Nanobody design against a bacterial YlxR family protein

Target, the YlxR family protein: MKTGRKKPGHIPERTCIGCNGKFAKSTLVRFVLTKDENLLADPLQSKPGRGVYLCKKMSCTEQAVKRKRLNRAFRRNLRDEVYNELMKAVKSYE

Starting nanobody, numbered sequentially along its chain: QVQLQESGGGLVQAGGSLRLSCAASGRSFDIYSMGWFRKAPGKEREFVAAISGNGRKTYYADSVKGRFAFSRDNAKNTVYLQMNSLKPEDTAVYYCVAGISFLGIDTEEDLYDYWGQGTQVTVSS

A model of the two together, with the target as the first chain:
Amino acid sequence: MKTGRKKPGHIPERTCIGCNGKFAKSTLVRFVLTKDENLLADPLQSKPGRGVYLCKKMSCTEQAVKRKRLNRAFRRNLRDEVYNELMKAVKSYE
Amino acid sequence: QVQLQESGGGLVQAGGSLRLSCAASGRSFDIYSMGWFRKAPGKEREFVAAISGNGRKTYYADSVKGRFAFSRDNAKNTVYLQMNSLKPEDTAVYYCVAGISFLGIDTEEDLYDYWGQGTQVTVSS
């Protein structure tokens, strides 16, 4: 007996804030902000709130850091420490 | 990625103390914000305490503030919850939790991806 159903043809896409490309959501890493406005990784892509997405490539993270792309995405003036944390967190997906 | 194992639970009289430990296996322990939640019979699971990955921020539920102290030892990949002045109301299964956040903390259980199996704390009157 089958207990699940697939929805063929529906592939949600999101924009990587590093390269601005659109990709299947499942190929990207997601981040949200904690209550105290620091990064929290969302490996299951299930956490509530505003999120940002990045390709798993470090070059996309480096571009987001260089261009301060989190500030616009989260509508906050985030500290340099938060951007350094982004680089640490993306490496943890390796 | 990270596996969590709690220890230090047990039976204690009201007014007593226990120290819970949570050992993490895996790499990069210092990137994990750590926390404790508890589940008492007939109650919803509730936040107890959180500590940031760098150890510089801690936050406590009002019901335990001043009685519990949360600390981390990154050299041993372990966090500790020192529980003093225990009350029967502290009786619960205590769960160690982790999320990837070097700087941040949070009180919402949905924000923690990794959970231990829990350790029972029973405080007799």
């Amino acid at each position: 007996m089958k207990t699940g159903r697939k929805k063929p043809g529906h592939i949600p896409e999101r924009t990587c804030i590093g390269c601005n490309g659109k990709f299947a959501k499942s190929t990207l890493v997601r981040f949200v902000l904690t209550k105290d406005e620091n990064l929290l990784a969302d490996p299951l892509q299930s956490k509530p709130g505003r999120g940002v997405y990045l390709c798993k490539k470090m070059s996309c993270t480096e571009q987001a850091v260089k261009r301060k792309r989190l500030n616009r995405a989260f509508r906050r003036n985030l500290r340099d420490e938060v951007y350094n944390e982004l680089m640490k967190a993306v490496k943890s997906y390796e | 990625q990270v596996q969590l194992q709690e220890s230090g639970g047990g039976l204690v009289q009201a007014g007593g103390s226990l120290r819970l430990s949570c050992a993490a296996s895996g790499r990069s322990f210092d990137i994990y914000s750590m926390g404790w939640f508890r589940k008492a019979p007939g109650k919803e699971r509730e936040f107890v305490a959180a500590i940031s990955g760098n150890g510089r921020k801690t936050y406590y539920a009002d019901s335990v503030k001043g009685r519990f102290a949360f600390s981390r030892d990154n050299a041993k990949n372990t966090v500790y919850l020192q529980m003093n002045s225990l009350k029967p109301e502290d009786t619960a299964v205590y769960y160690c939790v982790a999320g990837i956040s070097f700087l941040g903390i949070d009180t919402e259980e949905d924000l923690y991806d990794y959970w231990g199996q829990g350790t029972q704390v029973t405080v007799s009157s």

All structures and binding outcomes described here were predicted by computation, and none was measured.

1. Variant D113->L/Y114->E on the binder had lower predicted affinity than the starting design. In CDR3, D113 had formed a salt bridge with target K47 and rested against target P43, which Y114 grazed. The variant could not be placed reliably on the target. Losing the charge pair may have mattered, but the two changes were not separated.

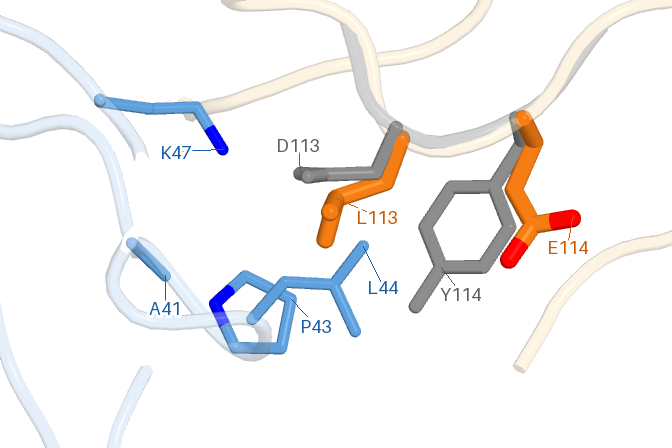
D113->L/Y114->E overlaid on the earlier pose near target P43 and K47, with old side chains gray, new ones orange and target residues blue. In every panel, a dashed line is a polar contact in that particular model; some don't hold up in repeat predictions, and the text doesn't count them.

2. Introducing F102->L/L103->A in CDR3 brought a decline in predicted binding. Both original residues had lain against target E85, with F102 adding a backbone hydrogen bond to it and L103 also reaching target N38 and E81. No dependable complex emerged, possibly because the smaller pair buried too little surface.

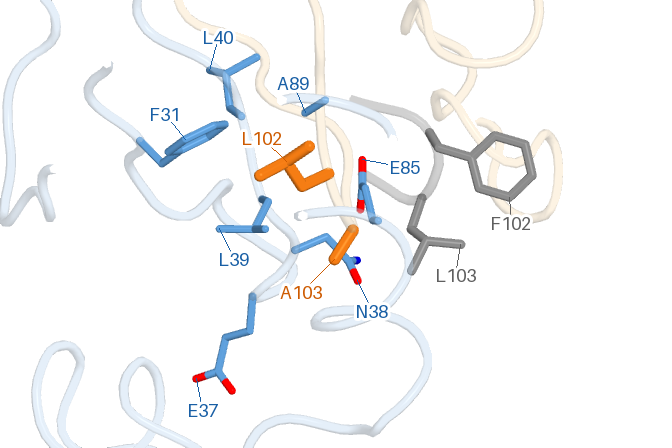
F102->L/L103->A overlaid on the earlier pose near target N38, L39 and E85.

3. S101->A in CDR3 seemed to hurt modelled binding. The serine had hydrogen-bonded to the backbone of target L39 and touched target L40. Alanine lacks the hydroxyl for such a bond, which may explain why the binder's placement became uncertain.

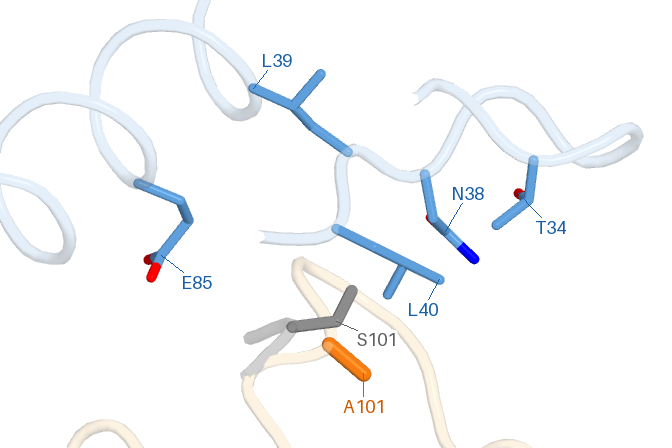
S101->A beside target N38, L39 and L40.

4. With Y112->N in CDR3, predicted binding went down. The tyrosine had made no consistent contact with the target, and the variant gave no reliable pose, so the contacts did not explain the loss. The starting design remained the current lead.

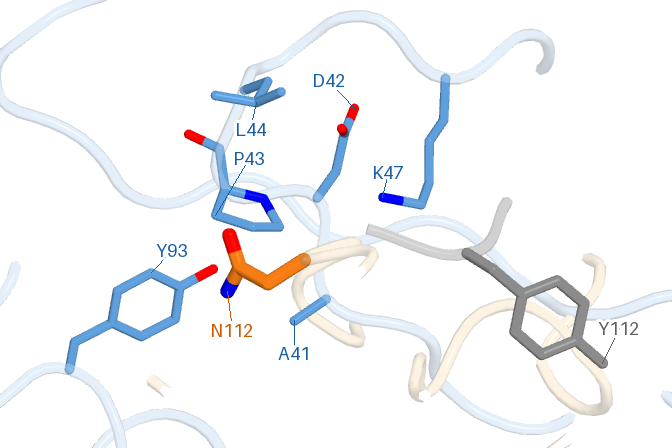
Y112->N overlaid on the earlier pose, with target D42, P43 and K47.

5. Variant E108->R in CDR3 increased predicted affinity and became the current lead. The glutamate had lacked a stable partner, while arginine just brushed target L33 and K35. Binder D106 gained packing against target K35, and binder D110 and L111 against target P48. The benefit may therefore have come from how the surrounding loop settled.

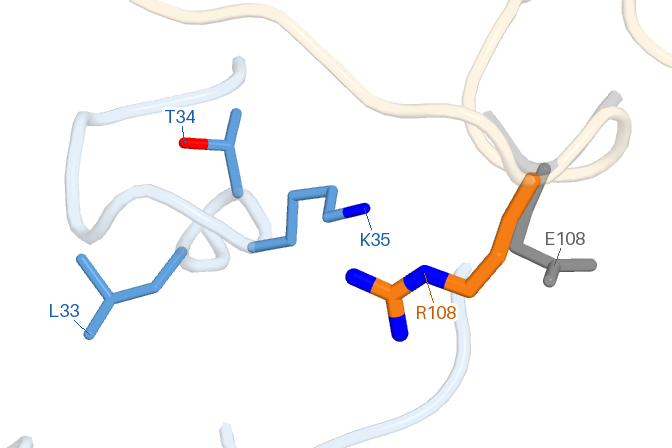
E108->R beside target L33, T34 and K35.

6. Introducing G99->Y/L111->V in CDR3 gave weaker predicted binding than the current lead. The tyrosine leaned on target L40, but the shorter valine only skimmed target L40 and K47 and no longer reached P48. The binder shifted, bringing its Y114 against target P43 while losing the backbone bond from its I100 to target A41. Salt bridges from binder D30 and K57 to target K88 and D36, respectively, also broke. Either added bulk at 99 or lost reach at 111 could have been responsible.

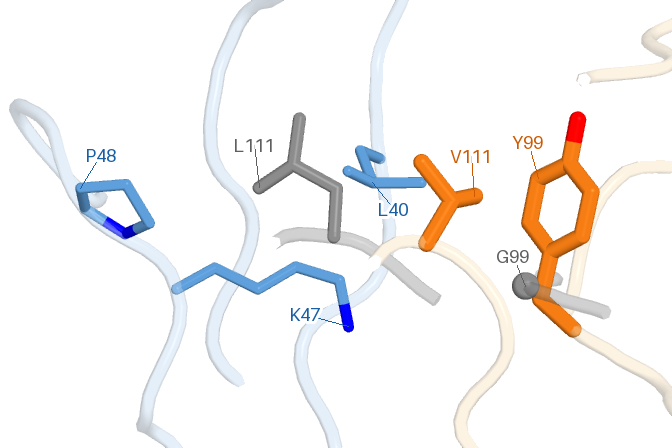
G99->Y/L111->V near target L40, K47 and P48.

7. F102->L on its own seemed to help predicted binding greatly and joined E108->R in the current lead. Phenylalanine had rested on target E85 and K88. In a shifted pose, leucine nestled against target F31, L39, E85 and L86, and both binder L102 and L103 made backbone-to-backbone hydrogen bonds with target L39. The smaller, branched side chain probably fitted this largely hydrophobic patch and let the backbones pair. That apparently outweighed losing the binder's D30 and K57 salt bridges and S101 hydrogen bond, and bringing its D106 near the like charge of target D36. It also cast suspicion on L103->A in design 2, although that design lacked R108.

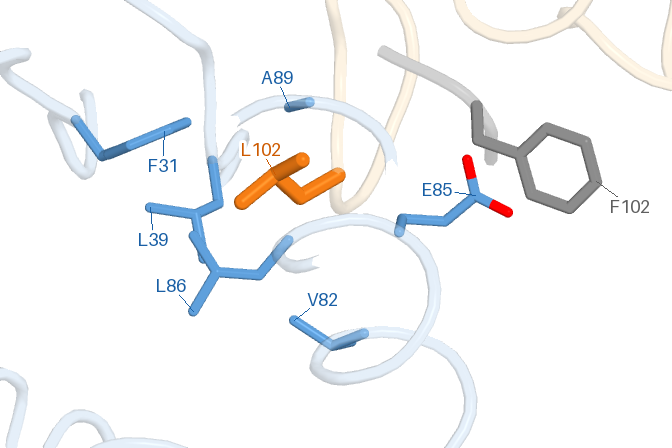
F102->L among target F31, L39, E85 and L86, with the old binder overlaid on the new pose.

8. With L111->D, predicted binding went down sharply. The leucine had covered target T34, L40 and K47, and the variant had no trustworthy pose. Replacing a nonpolar contact with a carboxylate was probably costly in this already acidic loop.

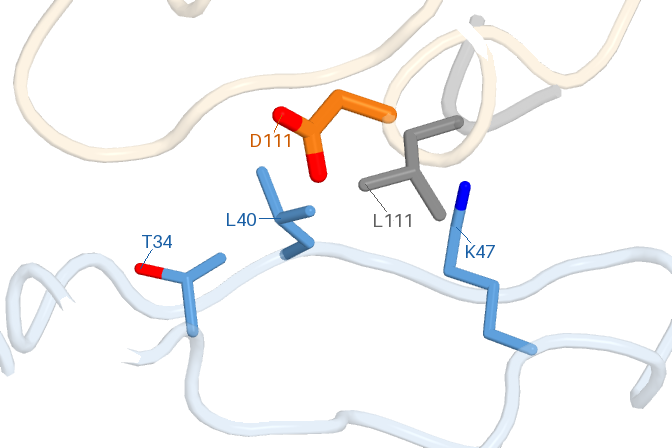
L111->D near target T34, L40 and K47.

9. Variant S101->A, now made on the current lead, again decreased predicted affinity. Serine and alanine both made only glancing contact with target L39 and L40, but binder L103 lost its packing against target V82. The serine may have been supporting the loop's shape.

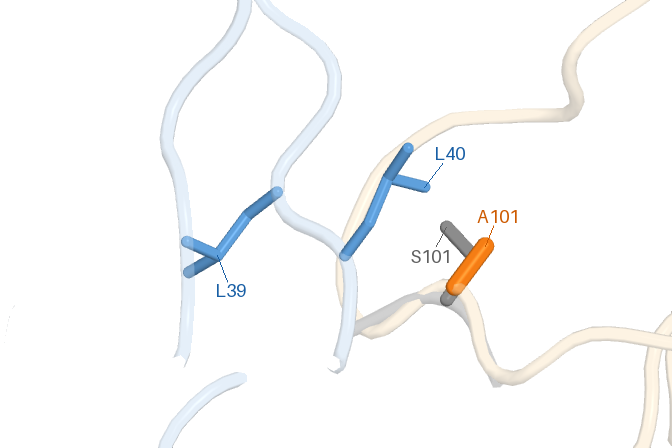
S101->A beside target L39 and L40.

10. Introducing L111->I/D113->Y produced a steep decline in predicted binding. Isoleucine altered the branching of the side chain that had met target T34, L40 and K47, while tyrosine removed the charge that had paired with target K47. The complex could not be modelled with confidence, and neither change could be blamed alone.

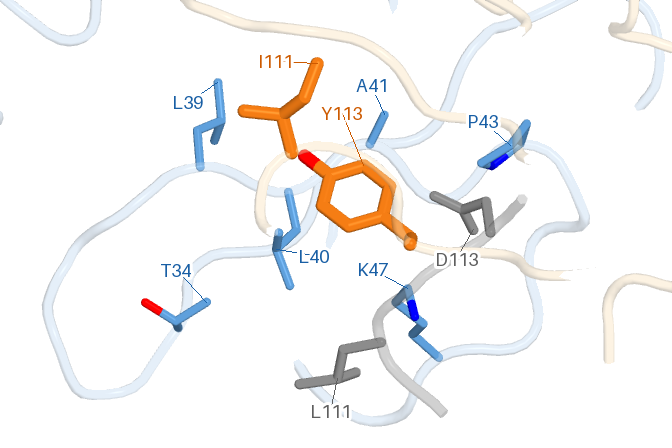
L111->I/D113->Y near target T34, L40, P43 and K47.

11. I105->V in CDR3 seemed to hurt predicted binding. Isoleucine had scarcely reached target N38, whereas valine made a backbone hydrogen bond to it. The contacts offered no explanation for the decline.

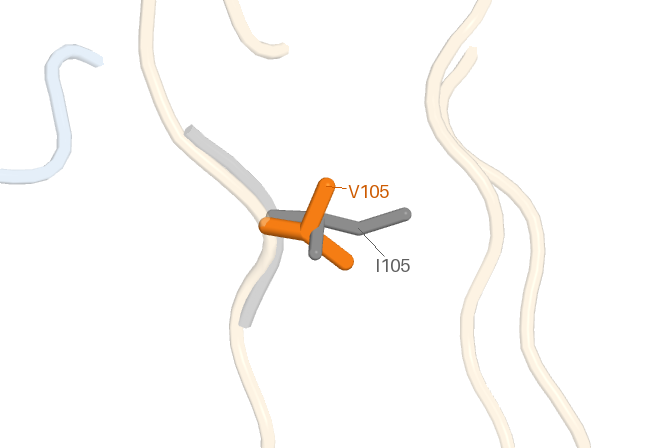
I105->V, with no target residue close enough to be drawn.

12. With I100->Y/D113->W in CDR3, predicted binding fell far below that of the current lead. I100 had both packed against target A41 and paired with its backbone, while D113 had bridged to target K47. No convincing pose remained. The bulky aromatics may have crowded the site, compounding the loss of the salt bridge.

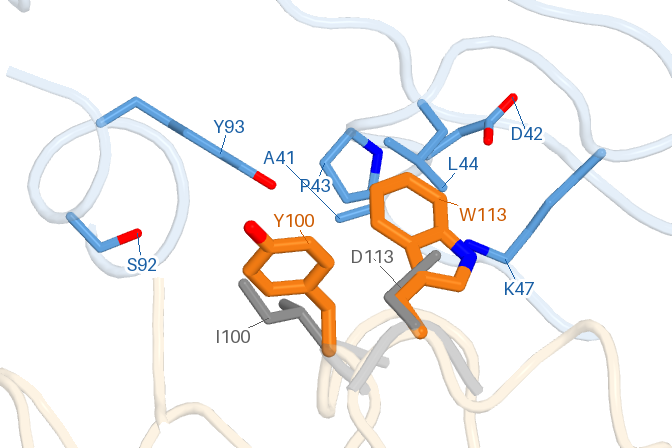
I100->Y/D113->W overlaid on the earlier pose near target A41, P43 and K47.

13. Variant S101->I decreased predicted affinity relative to the current lead. Where serine had grazed target L39 and L40, isoleucine pressed on target N38. Binder L102 lost contact with target F31, and binder L103 traded its backbone bond and packing with target L39 for contacts with target E81 and E85. The larger side chain apparently drew both leucines away from their hydrophobic partners.

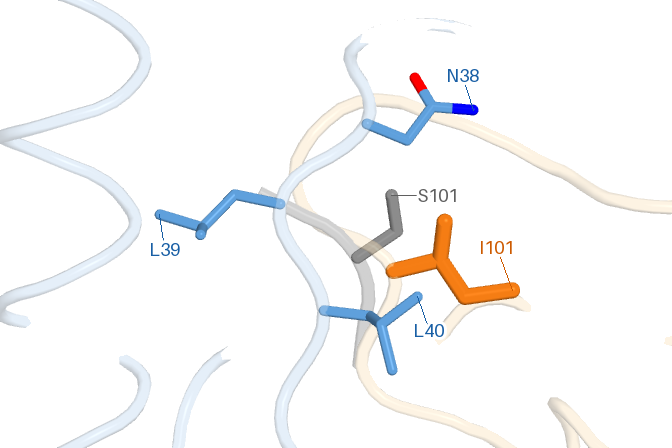
S101->I beside target N38, L39 and L40.

14. Introducing N54->S/D106->T improved predicted binding, and both changes entered the current lead. Position 54, in CDR2, had no lasting target contact before or after. In CDR3, threonine gave up the aspartate's hydrogen bond to target N38 but removed a negative charge near target D36. Binder D30 regained its salt bridge with target K88, and binder L111 added a backbone hydrogen bond to target K47. Relief of repulsion was a plausible cause, though neither change was tested alone.

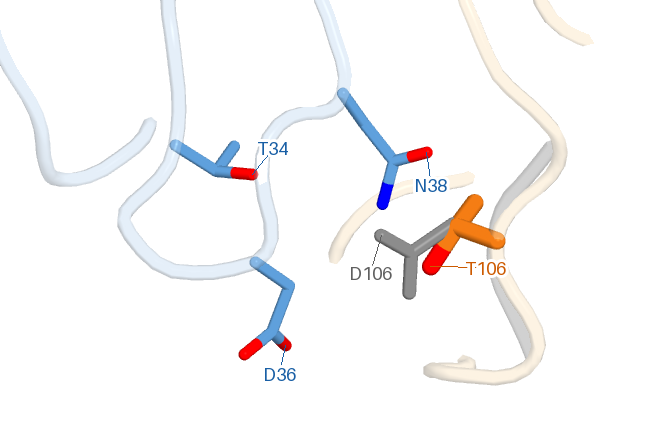
D106->T near target T34, D36 and N38.

15. L111->D, repeated on the current lead, seemed about neutral for predicted binding and was not kept. The aspartate lost leucine's contacts with target K47, but still touched target L40 and hydrogen-bonded to target N38. Binder L102, T106 and R108 gained contacts with target V82, N38 and D36, respectively, while the binder's D30 salt bridge and the backbone bonds from its L103 and I105 disappeared. These trades may have cancelled out. With D106 gone, the loop perhaps tolerated a new negative charge better than in design 8.

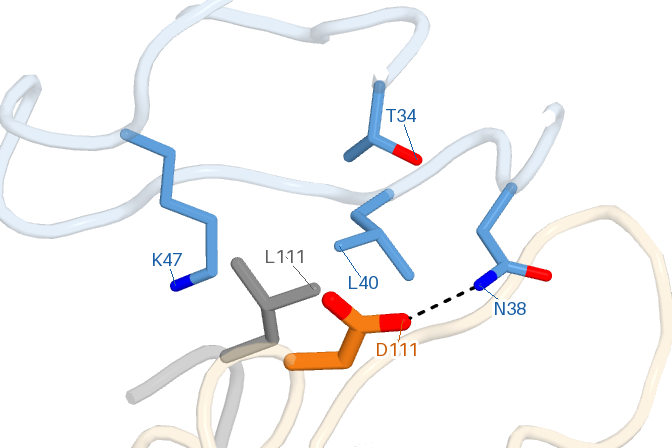
L111->D near target T34, N38, L40 and K47.

16. With the reversion L102->F, predicted binding dropped steeply. Leucine had engaged target F31, L39, E85 and L86, and phenylalanine left the binder without a reliable placement. Together with design 7, this suggested that the patch accommodated leucine much better than a rigid aromatic ring.

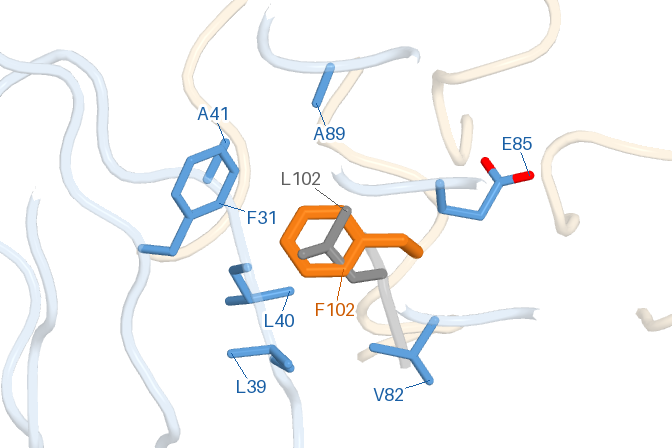
L102->F overlaid on the earlier pose near target F31, L39 and E85.

The best overall was design 14, which carried N54->S/F102->L/D106->T/E108->R. It had a confidently modelled interface and was predicted to bind far better than the starting nanobody.

Final sequence: QVQLQESGGGLVQAGGSLRLSCAASGRSFDIYSMGWFRKAPGKEREFVAAISGSGRKTYYADSVKGRFAFSRDNAKNTVYLQMNSLKPEDTAVYYCVAGISLLGITTREDLYDYWGQGTQVTVSS

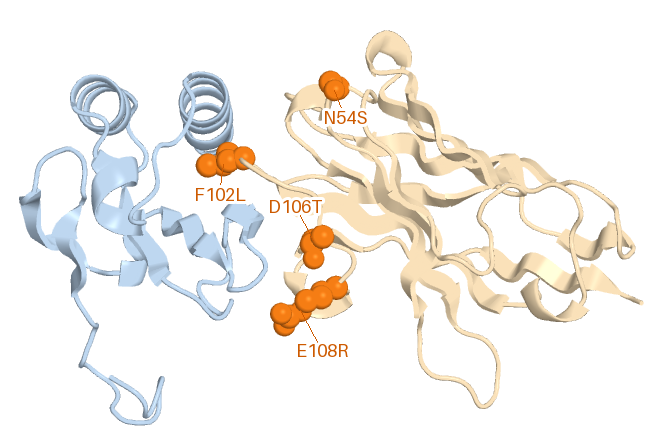
The whole final complex, with the target pale blue, the binder pale orange and the side chains that differ from the start as orange spheres.

The predictions favored an interface carried by CDR3, with backbone hydrogen bonds from binder I100, L102, L103 and I105 to the target strand spanning N38 to A41. The clearest side-chain preference was leucine over phenylalanine at binder 102, against target F31, L39 and L86. Aliphatic residues flanked it, with I100 on target A41 and A89, and L103 on target L39 and V82. Serine at binder 101 outperformed both alanine and isoleucine.

Around that core, the predictions favored leucine at binder 111 over target L40 and K47, although aspartate matched it in one background. They also favored arginine over glutamate at binder 108 and, less certainly, a neutral residue at 106. Acidic side chains at binder 30 and 113 paired with target K88 and K47, and binder I31 also lay against K88. Every design that replaced D113 fared worse, though each included a second change. The predictions argued against phenylalanine at 102, shortening I105 and replacing Y112 with asparagine, even though the last two side chains showed little or no target contact. More tentatively, they discouraged aromatic bulk at binder 99, 100 or 113, trimming L103, and negative charge beside target D36.